Scientist: The target is a DUF5872 domain-containing protein, or possibly one domain of it. The site combines helical surfaces with neighbouring loops and mixes basic side chains with aromatic and aliphatic ones. The binder is a 68-residue helical minibinder.

The target sequence is: MQIELKIILLNNRMKIYFKDYPEFKPNITPKEMFEIGIMGGSYFREIKSPKTKKTYKNHHKKFKFLNNISKEKLTKQTYDKNINFYKVEVGTSYEFWMSKNWIKEEYDPYGWIQWYCNFYQGRRTDDDLRQINRWKKSTGPKGRFRNQLQRKINEVGSNNEKIYPRLRQTLLHWGFDSRKMKVNK

The starting binder is: DEDEDDNIVFLQAVFFSFFEDEEDEEADRKLDEIRRRYRRNRRRAKAAGISPDEFARLQLRALLRAYQ

Predicted structure:
């Protein structure tokens, strides 16, 4: 099944649009996320599932849009917070996340960001609604953490990138570049 | 202050998925409890010279044990 993956708006900026799921509105592509720095550079490192005992490696090679990104931003052996755009550590260990149902190894053993990579390049599965709903509750226009940052920006009266770096890094890991937010009252 | 608020939100963001099967009000209550616990325990940690970042890591480990 071929699904329109995106419409590129040519006003010097790419826009992300999924015709079949218009409610899913990330504002940064998976390529851009890895380019500016996420998950301490270690997201696609070799991992072993504590649940199934399977080893996963080289999954970044499934995505041609990652081909020109340096390995220290994709498969670094250890998490390096200095790779992160906001220079802070966020997240928890892979082993703990695997003990919960959020990771469906049959679809995306690395988690939501791997799901987004697959979805962005056209994959569609019966897990998509679950993953989109997780985004909606955390980061969508009415999501908890997006609302928390919006309130702080409005209280301060400006979108100062240097405040709340952990919240901003967290939103970035959900496909949301908070630098694009505006004060609204 | 801003560092403490950012650390609280960080912890809430980590545990957001732990409560995704809960009703929205109950999930919000549990996330608010994380903020309250952070603030209660922070005073002692500050007196012991523990930095905000190290305190946040200690709280993360304690919460992970509580919710495993």
């Amino acid at each position: 099944m071929q699904i329109e993956l995106k419409i590129i708006l040519l006003n010097n900026r790419m826009k992300i649009y999924f015709k079949d799921y218009p409610e899913f509105k990330p504002n940064i592509t998976p390529k851009e996320m890895f380019e500016i720095g996420i998950m301490g550079g270690s997201y696609f490192r070799e991992i072993k599932s504590p649940k199934t005992k399977k080893t996963y490696k080289n999954h970044h090679k499934k995505f041609k849009f990652l081909n020109n990104i340096s390995k220290e931003k994709l498969t670094k052996q250890t998490y390096d917070k200095n790779i992160n755009f906001y220079k802070v550590e966020v997240g928890t260990s892979y082993e703990f996340w695997m003990s919960k149902n959020w990771i469906k190894e049959e679809y995306d053993p690395y988690g939501w960001i791997q799901w987004y990579c697959n979805f962005y390049q056209g994959r569609r599965t019966d897990d998509d609604l679950r993953q989109i709903n997780r985004w909606k509750k955390s980061t969508g226009p009415k999501g908890r953490f997006r609302n928390q940052l919006q309130r702080k920006i409005n209280e301060v009266g400006s979108n100062n990138e240097k405040i709340y770096p952990r919240l901003r890094q967290t939103l970035l890991h959900w496909g949301f570049d908070s630098r694009k937010m505006k004060v609204n009252k | 202050d801003e560092d403490e608020d950012d650390n609280i939100v960080f912890l809430q963001a980590v545990f957001f998925s732990f409560f995704e099967d809960e009703e929205d009000e109950e999930a919000d209550r549990k996330l608010d409890e994380i903020r309250r616990r952070y603030r209660r325990n922070r005073r002692r940690a500050k007196a012991a010279g523990i930095s905000p970042d190290e305190f946040a890591r200690l709280q993360l480990r304690a919460l992970l044990r509580a919710y495993q």

Colleague: Both the structures and the verdicts on whether binding rises, falls or holds are computed, not measured. Each variant is compared with the template, meaning the best design so far.

Scientist: Is S17P, near the end of the binder's first helix, a gain-of-affinity substitution?

Colleague: Yes, predicted affinity improves, and this variant becomes the template. Ser17 rests against the target's Trp102 and hydrogen-bonds to its Arg134. Proline keeps only the tryptophan contact. Elsewhere, the binder's Glu20 and Asp21 engage target Lys137, and its Glu2 pairs with target Lys152, although contacts with target Ser138, Arg144 and Gln148 are lost. Proline restricts the backbone, so it may position the following acidic loop more favorably.

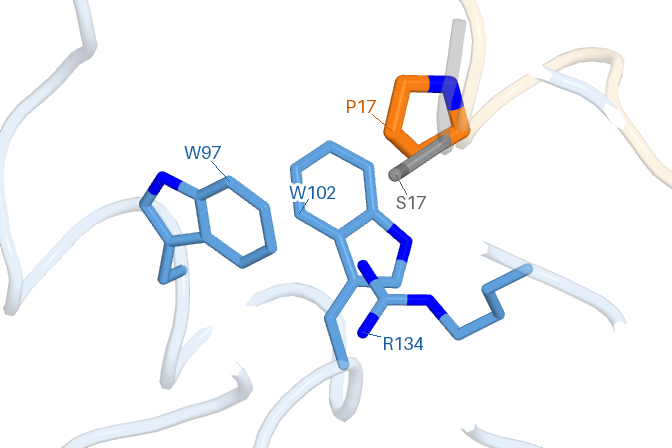
S17P is shown beside target Trp97, Trp102 and Arg134, with the old side chain gray, the new one orange and target residues blue. The close-ups each come from a single predicted structure, whose polar contacts are dashed; the text goes by what most predictions agree on, which may be fewer bonds.

Scientist: Classify the effect of E20D, in that loop, on interface affinity: enhancing, neutral or detrimental?

Colleague: Detrimental in the prediction, so Glu20 stays. Aspartate keeps the backbone hydrogen bond to target Lys137 but loses glutamate's salt bridge to target Arg134. The neighbouring Asp21 also loses its bridge to Lys137. The charge is the same, so the likely problem is reach: aspartate is one carbon shorter.

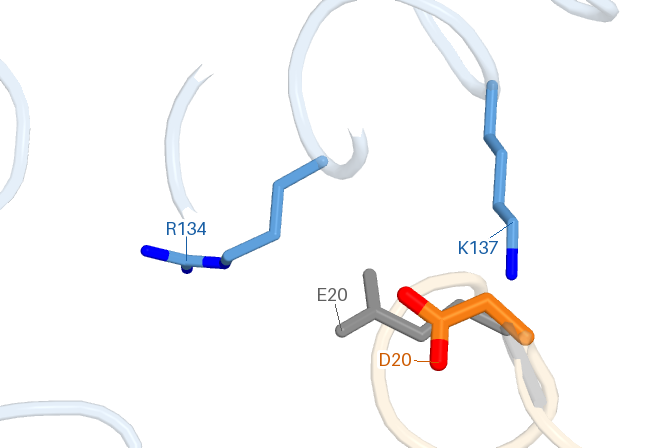
E20D is shown with target Arg134 and Lys137.

Scientist: Is the pair F10Y and A13M, both in the first helix, an upgrade over the template?

Colleague: Yes, it's a predicted upgrade, and both substitutions are carried forward. Tyr10 keeps phenylalanine's packing against target Val90 and Arg166 and adds a hydrogen bond to the backbone of Gly91. Ala13 touches only target Phe145, whereas Met13 also reaches Thr170, Leu171 and Trp174. A long, flexible, nonpolar side chain plausibly fills space that alanine leaves empty. Since the two arrive together, neither can take the credit alone.

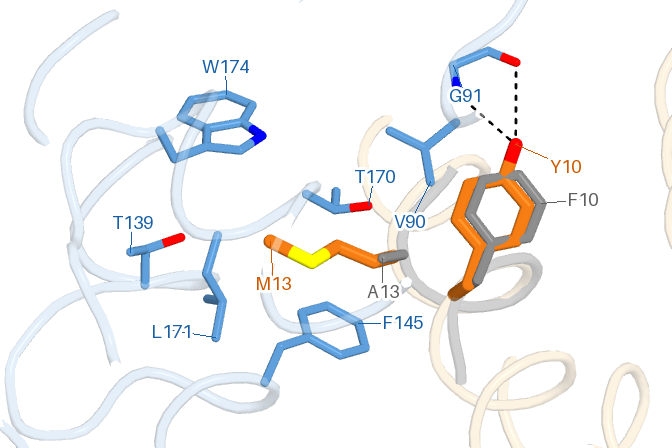
F10Y and A13M are shown with target Val90, Gly91, Phe145, Thr170, Leu171 and Trp174.

Scientist: True or false: the D6N variant, altered early in the first helix, binds less tightly than the template.

Colleague: True, it is predicted to bind far less tightly and is set aside. Asp6 lies against target Tyr164 and Arg166, forms a salt bridge with that arginine, and hydrogen-bonds to the backbone of Arg166 and Leu167. Asparagine keeps the packing but none of those polar links, and the binder's Met13 slips off target Trp174. These residues begin a target helix, where exposed backbone NH groups generally welcome a negative charge. A neutral amide is probably a poor replacement there.

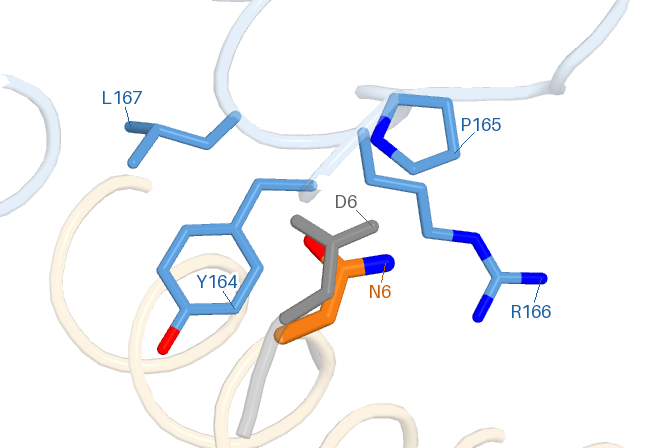
D6N is shown with target Tyr164, Pro165, Arg166 and Leu167.

Scientist: Is the interaction likely to be reinforced by E2Y, near the binder's N-terminus?

Colleague: No, it is likely left as is, and the template stands. Glu2 touches target Lys152 and forms a salt bridge with it. Tyrosine lies against target Val156, Ile163 and Tyr164 instead, while the binder's Asp5 leaves Tyr164 and Met13 leaves Trp174. The new nonpolar contacts seem roughly to repay what is lost.

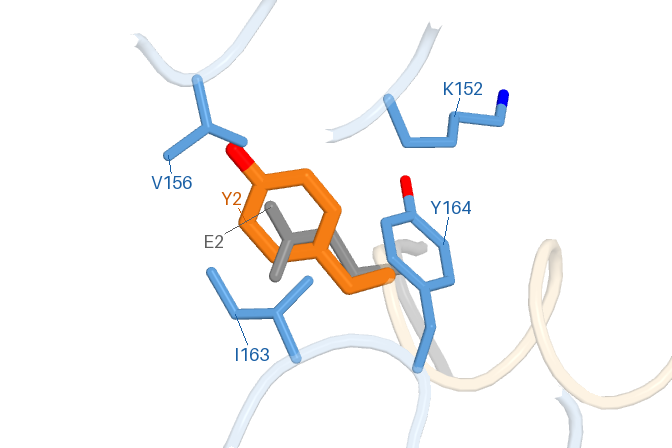
E2Y is shown with target Lys152, Val156, Ile163 and Tyr164.

Scientist: Predict the consequence for target engagement of E2A together with L64R, in the third helix.

Colleague: Probably weaker engagement, so neither is kept. Ala2 gives up the bridge to target Lys152 and only grazes Tyr164. Leu64 rests on target Phe96, and arginine exchanges that contact for a hydrogen bond to Thr92. The binder's Met13 gains target Leu167 but loses Trp174. This variant alone cannot tell us which substitution is responsible.

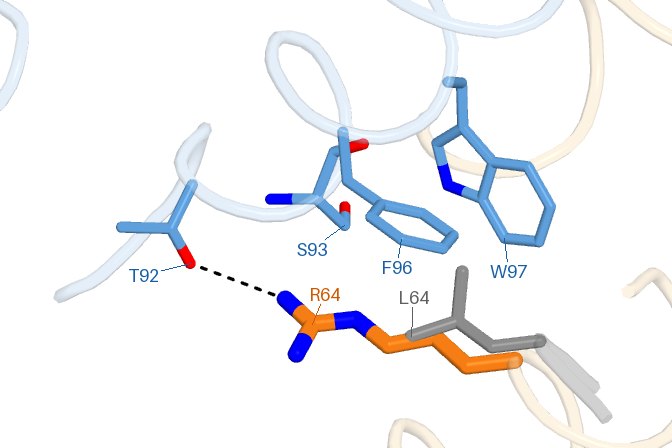
L64R is shown with target Thr92, Ser93, Phe96 and Trp97.

Scientist: Is F16A, in the first helix, a gain-of-affinity substitution?

Colleague: No, it reduces predicted affinity, and Phe16 stays. The ring spans target Lys137, Ser138, Arg144 and Phe145, while alanine reaches only Phe145. The binder's Asp21 and Asp24 also lose their salt bridges to Lys137 and Arg144. The ring may therefore both cover surface and steady those long basic side chains for their acidic partners.

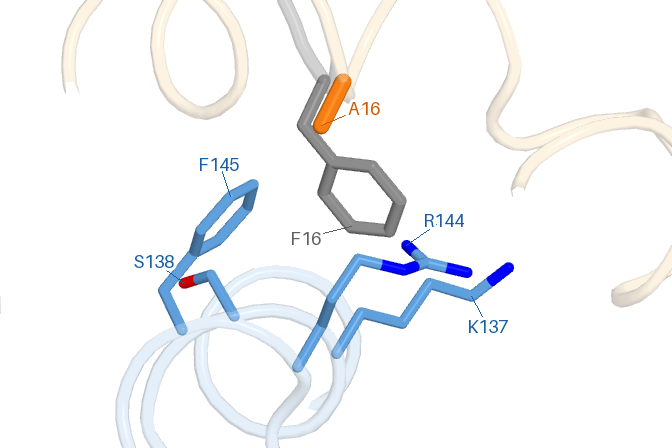
F16A is shown with target Lys137, Ser138, Arg144 and Phe145.

Scientist: How would you classify D6I: enhancing, neutral or detrimental?

Colleague: Strongly detrimental in the prediction, and it is dropped. The variant cannot be placed reliably on the target, so there are no new contacts to interpret. Chemically, isoleucine's branched hydrocarbon side chain cannot reproduce aspartate's hydrogen bonds to the target backbone or its attraction to Arg166, which may explain the result.

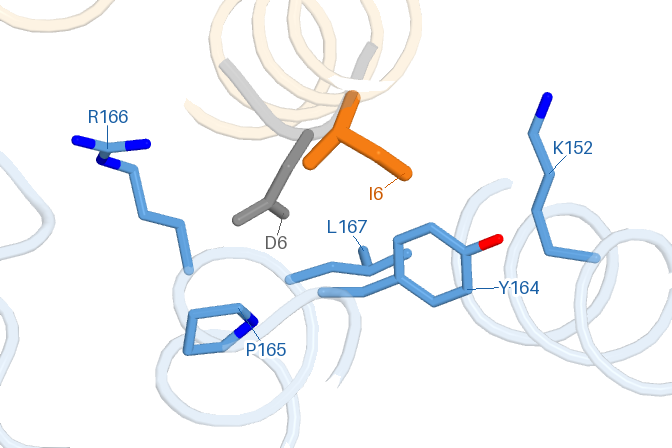
D6I is shown with target Lys152, Tyr164, Pro165, Arg166 and Leu167.

Scientist: Is A27Y, in the second helix, an upgrade over the template?

Colleague: No, it's a large predicted downgrade, so Ala27 remains. Alanine just brushes target Arg144, and tyrosine makes fuller contact with it. But the first helix rearranges its contacts. The binder's Val9 loses target Gln148, Tyr10 loses its bond to Gly91, and Met13 loses Leu171, while new contacts form with target Glu89, Gln148 and Pro165. The bulky ring may shift how the binder sits, though the contacts don't clearly explain so large a drop.

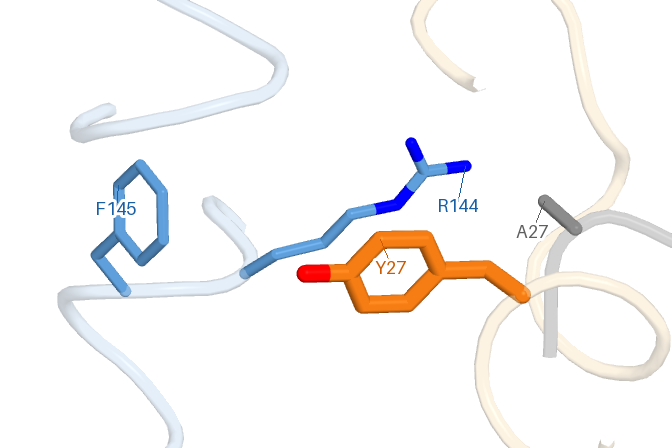
A27Y is shown with target Arg144 and Phe145.

Scientist: True or false: the D24N variant, also altered in the second helix, binds less tightly than the template.

Colleague: True, modelled binding is weaker, and Asp24 is retained. It holds target Arg144 through a salt bridge and a backbone hydrogen bond, whereas asparagine hardly meets that arginine. The binder's Asp21 also loses its bridge to target Lys137. The two side chains are similar in size, so charge appears to be what this basic patch rewards.

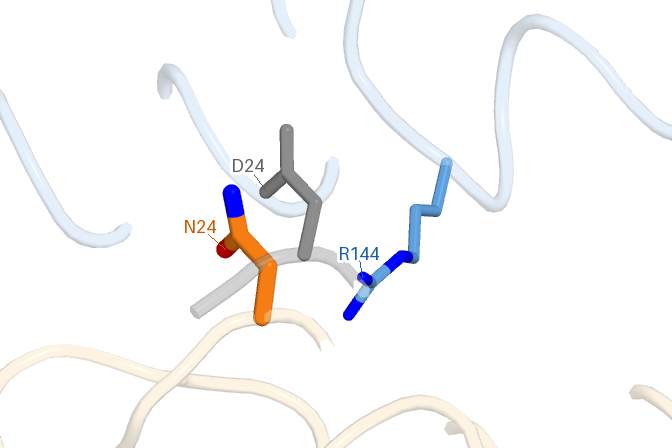
D24N is shown with target Arg144.

Scientist: Is the interaction likely to be reinforced by L64R on its own?

Colleague: No, it is likely undermined, and Leu64 stays. Here arginine keeps leucine's contact with target Phe96 and adds a hydrogen bond to Thr92, yet Met13 again loses target Trp174. That loss also occurs in the neutral E2Y variant, so the contacts offer no clear explanation. L64R could account for the earlier pair's decline, leaving the effect of E2A unresolved.

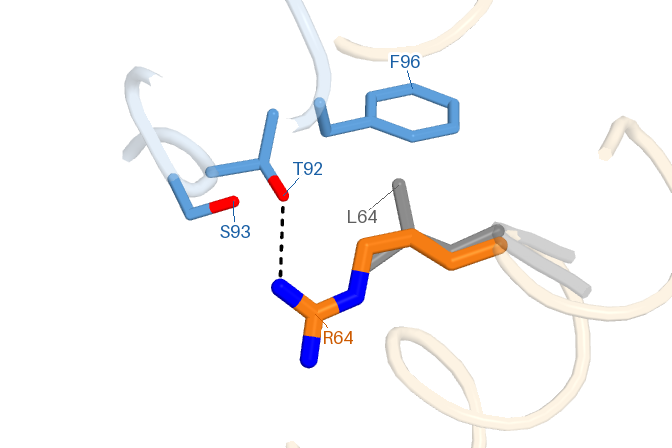
L64R is shown with target Thr92, Ser93 and Phe96.

Scientist: What consequence do you predict for V9L, in the first helix?

Colleague: Probably stronger engagement, and this variant becomes the template. Val9 touches target Phe145, Gln148 and Leu167. Leucine keeps the latter two and trades Phe145 for Tyr164. Elsewhere, the binder's Arg57 gains a salt bridge to target Glu89, and its Phe18 leaves target Lys100. Leucine reaches further and generally suits a helix better than valine, and either property could help.

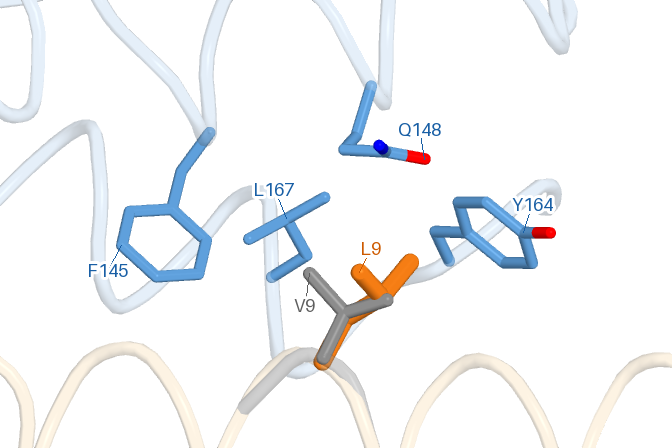
V9L is shown with target Phe145, Gln148, Tyr164 and Leu167.

Scientist: With Leu9 in place, is D6N a gain-of-affinity substitution?

Colleague: No, predicted affinity falls, though less sharply than before, and Asp6 stays. This time asparagine preserves the packing and both hydrogen bonds to the backbone of target Arg166 and Leu167, and it also touches Pro165. However, the binder's Glu2 and Asp3 lose their salt bridges to target Lys152 and Arg166, and its Asn7 no longer lies against Arg166. The hydrogen bonds alone seem insufficient, which again points to the charge.

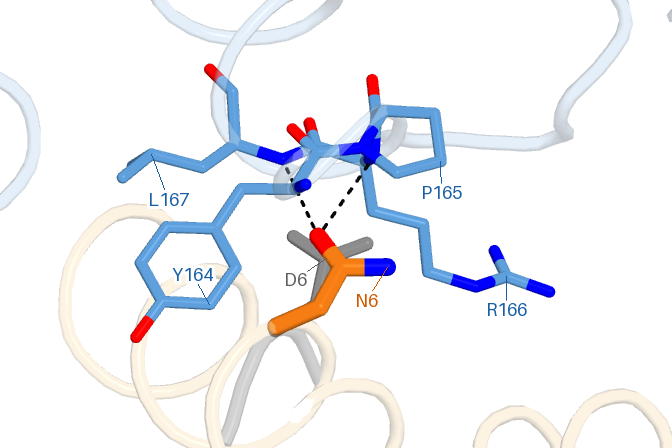
D6N is shown in the Leu9 template with target Tyr164, Pro165, Arg166 and Leu167.

Scientist: And is D6S enhancing, neutral or detrimental?

Colleague: Severely detrimental by prediction, so the template is unchanged. Serine touches only target Tyr164 and makes neither of aspartate's bonds to the target backbone. The binder's Asp3 salt bridge and Asn7 packing with target Arg166 disappear as well. Serine can cap a helix, but here it seems to lack both the reach and the charge.

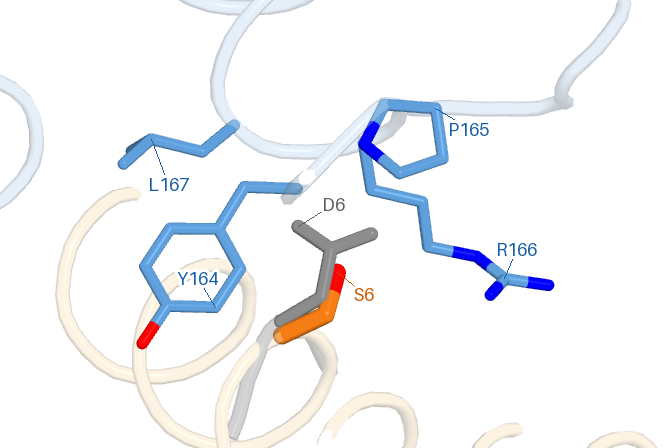
D6S is shown with target Tyr164, Pro165, Arg166 and Leu167.

Scientist: Is Y10Q an upgrade over the template?

Colleague: No, it's a predicted sideways move, and Tyr10 is kept. Glutamine still lies against target Val90 and Arg166 but lacks the hydrogen bond to Gly91. Neither that bond nor the aromatic ring appears essential. This hints that Met13 matters more in the earlier pair, although no variant isolates it.

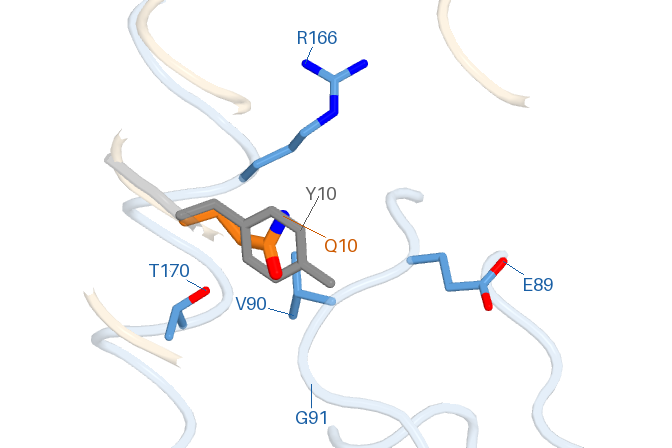
Y10Q is shown with target Glu89, Val90, Gly91, Arg166 and Thr170.

Scientist: Which design comes out best overall?

Colleague: The one carrying V9L, F10Y, A13M and S17P. It is predicted to bind far better than the starting design, and its interface is modelled with confidence.

Its sequence is: DEDEDDNILYLQMVFFPFFEDEEDEEADRKLDEIRRRYRRNRRRAKAAGISPDEFARLQLRALLRAYQ

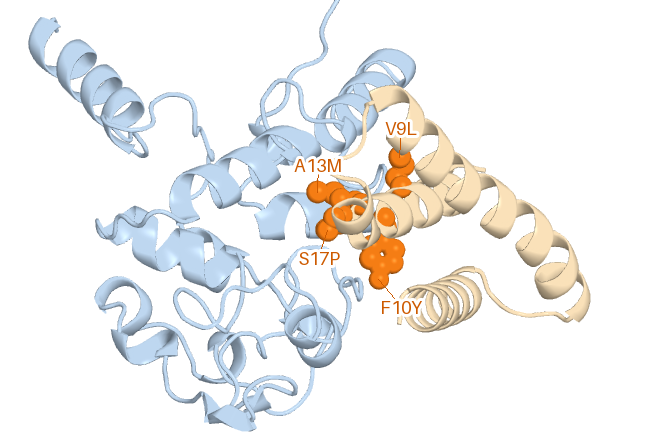
The final complex is shown with the target pale blue, the binder pale orange and the side chains that differ from the start as orange spheres.

Scientist: So what does this target want from a binder?

Colleague: The predictions favor a first helix with a nonpolar face and acidic residues at either end. On the binder, Asp6 is the most sensitive position tested, apparently needing a carboxylate against the backbone of target Arg166 and Leu167. Leu9, Met13 and Phe16 supply sizeable nonpolar side chains for the surface around target Phe145, Tyr164, Leu167 and Trp174. Proline is favored at position 17, beside target Trp102. Beyond it, the binder needs glutamate's reach at position 20 for target Arg134, and a negative charge at position 24 for target Arg144.

Binder positions 2 and 10 are more forgiving, accepting tyrosine and glutamine respectively. The predictions argue against removing the charge at position 6 or 24, shortening Glu20, stripping the ring from Phe16, placing bulky tyrosine at position 27, or introducing arginine at position 64.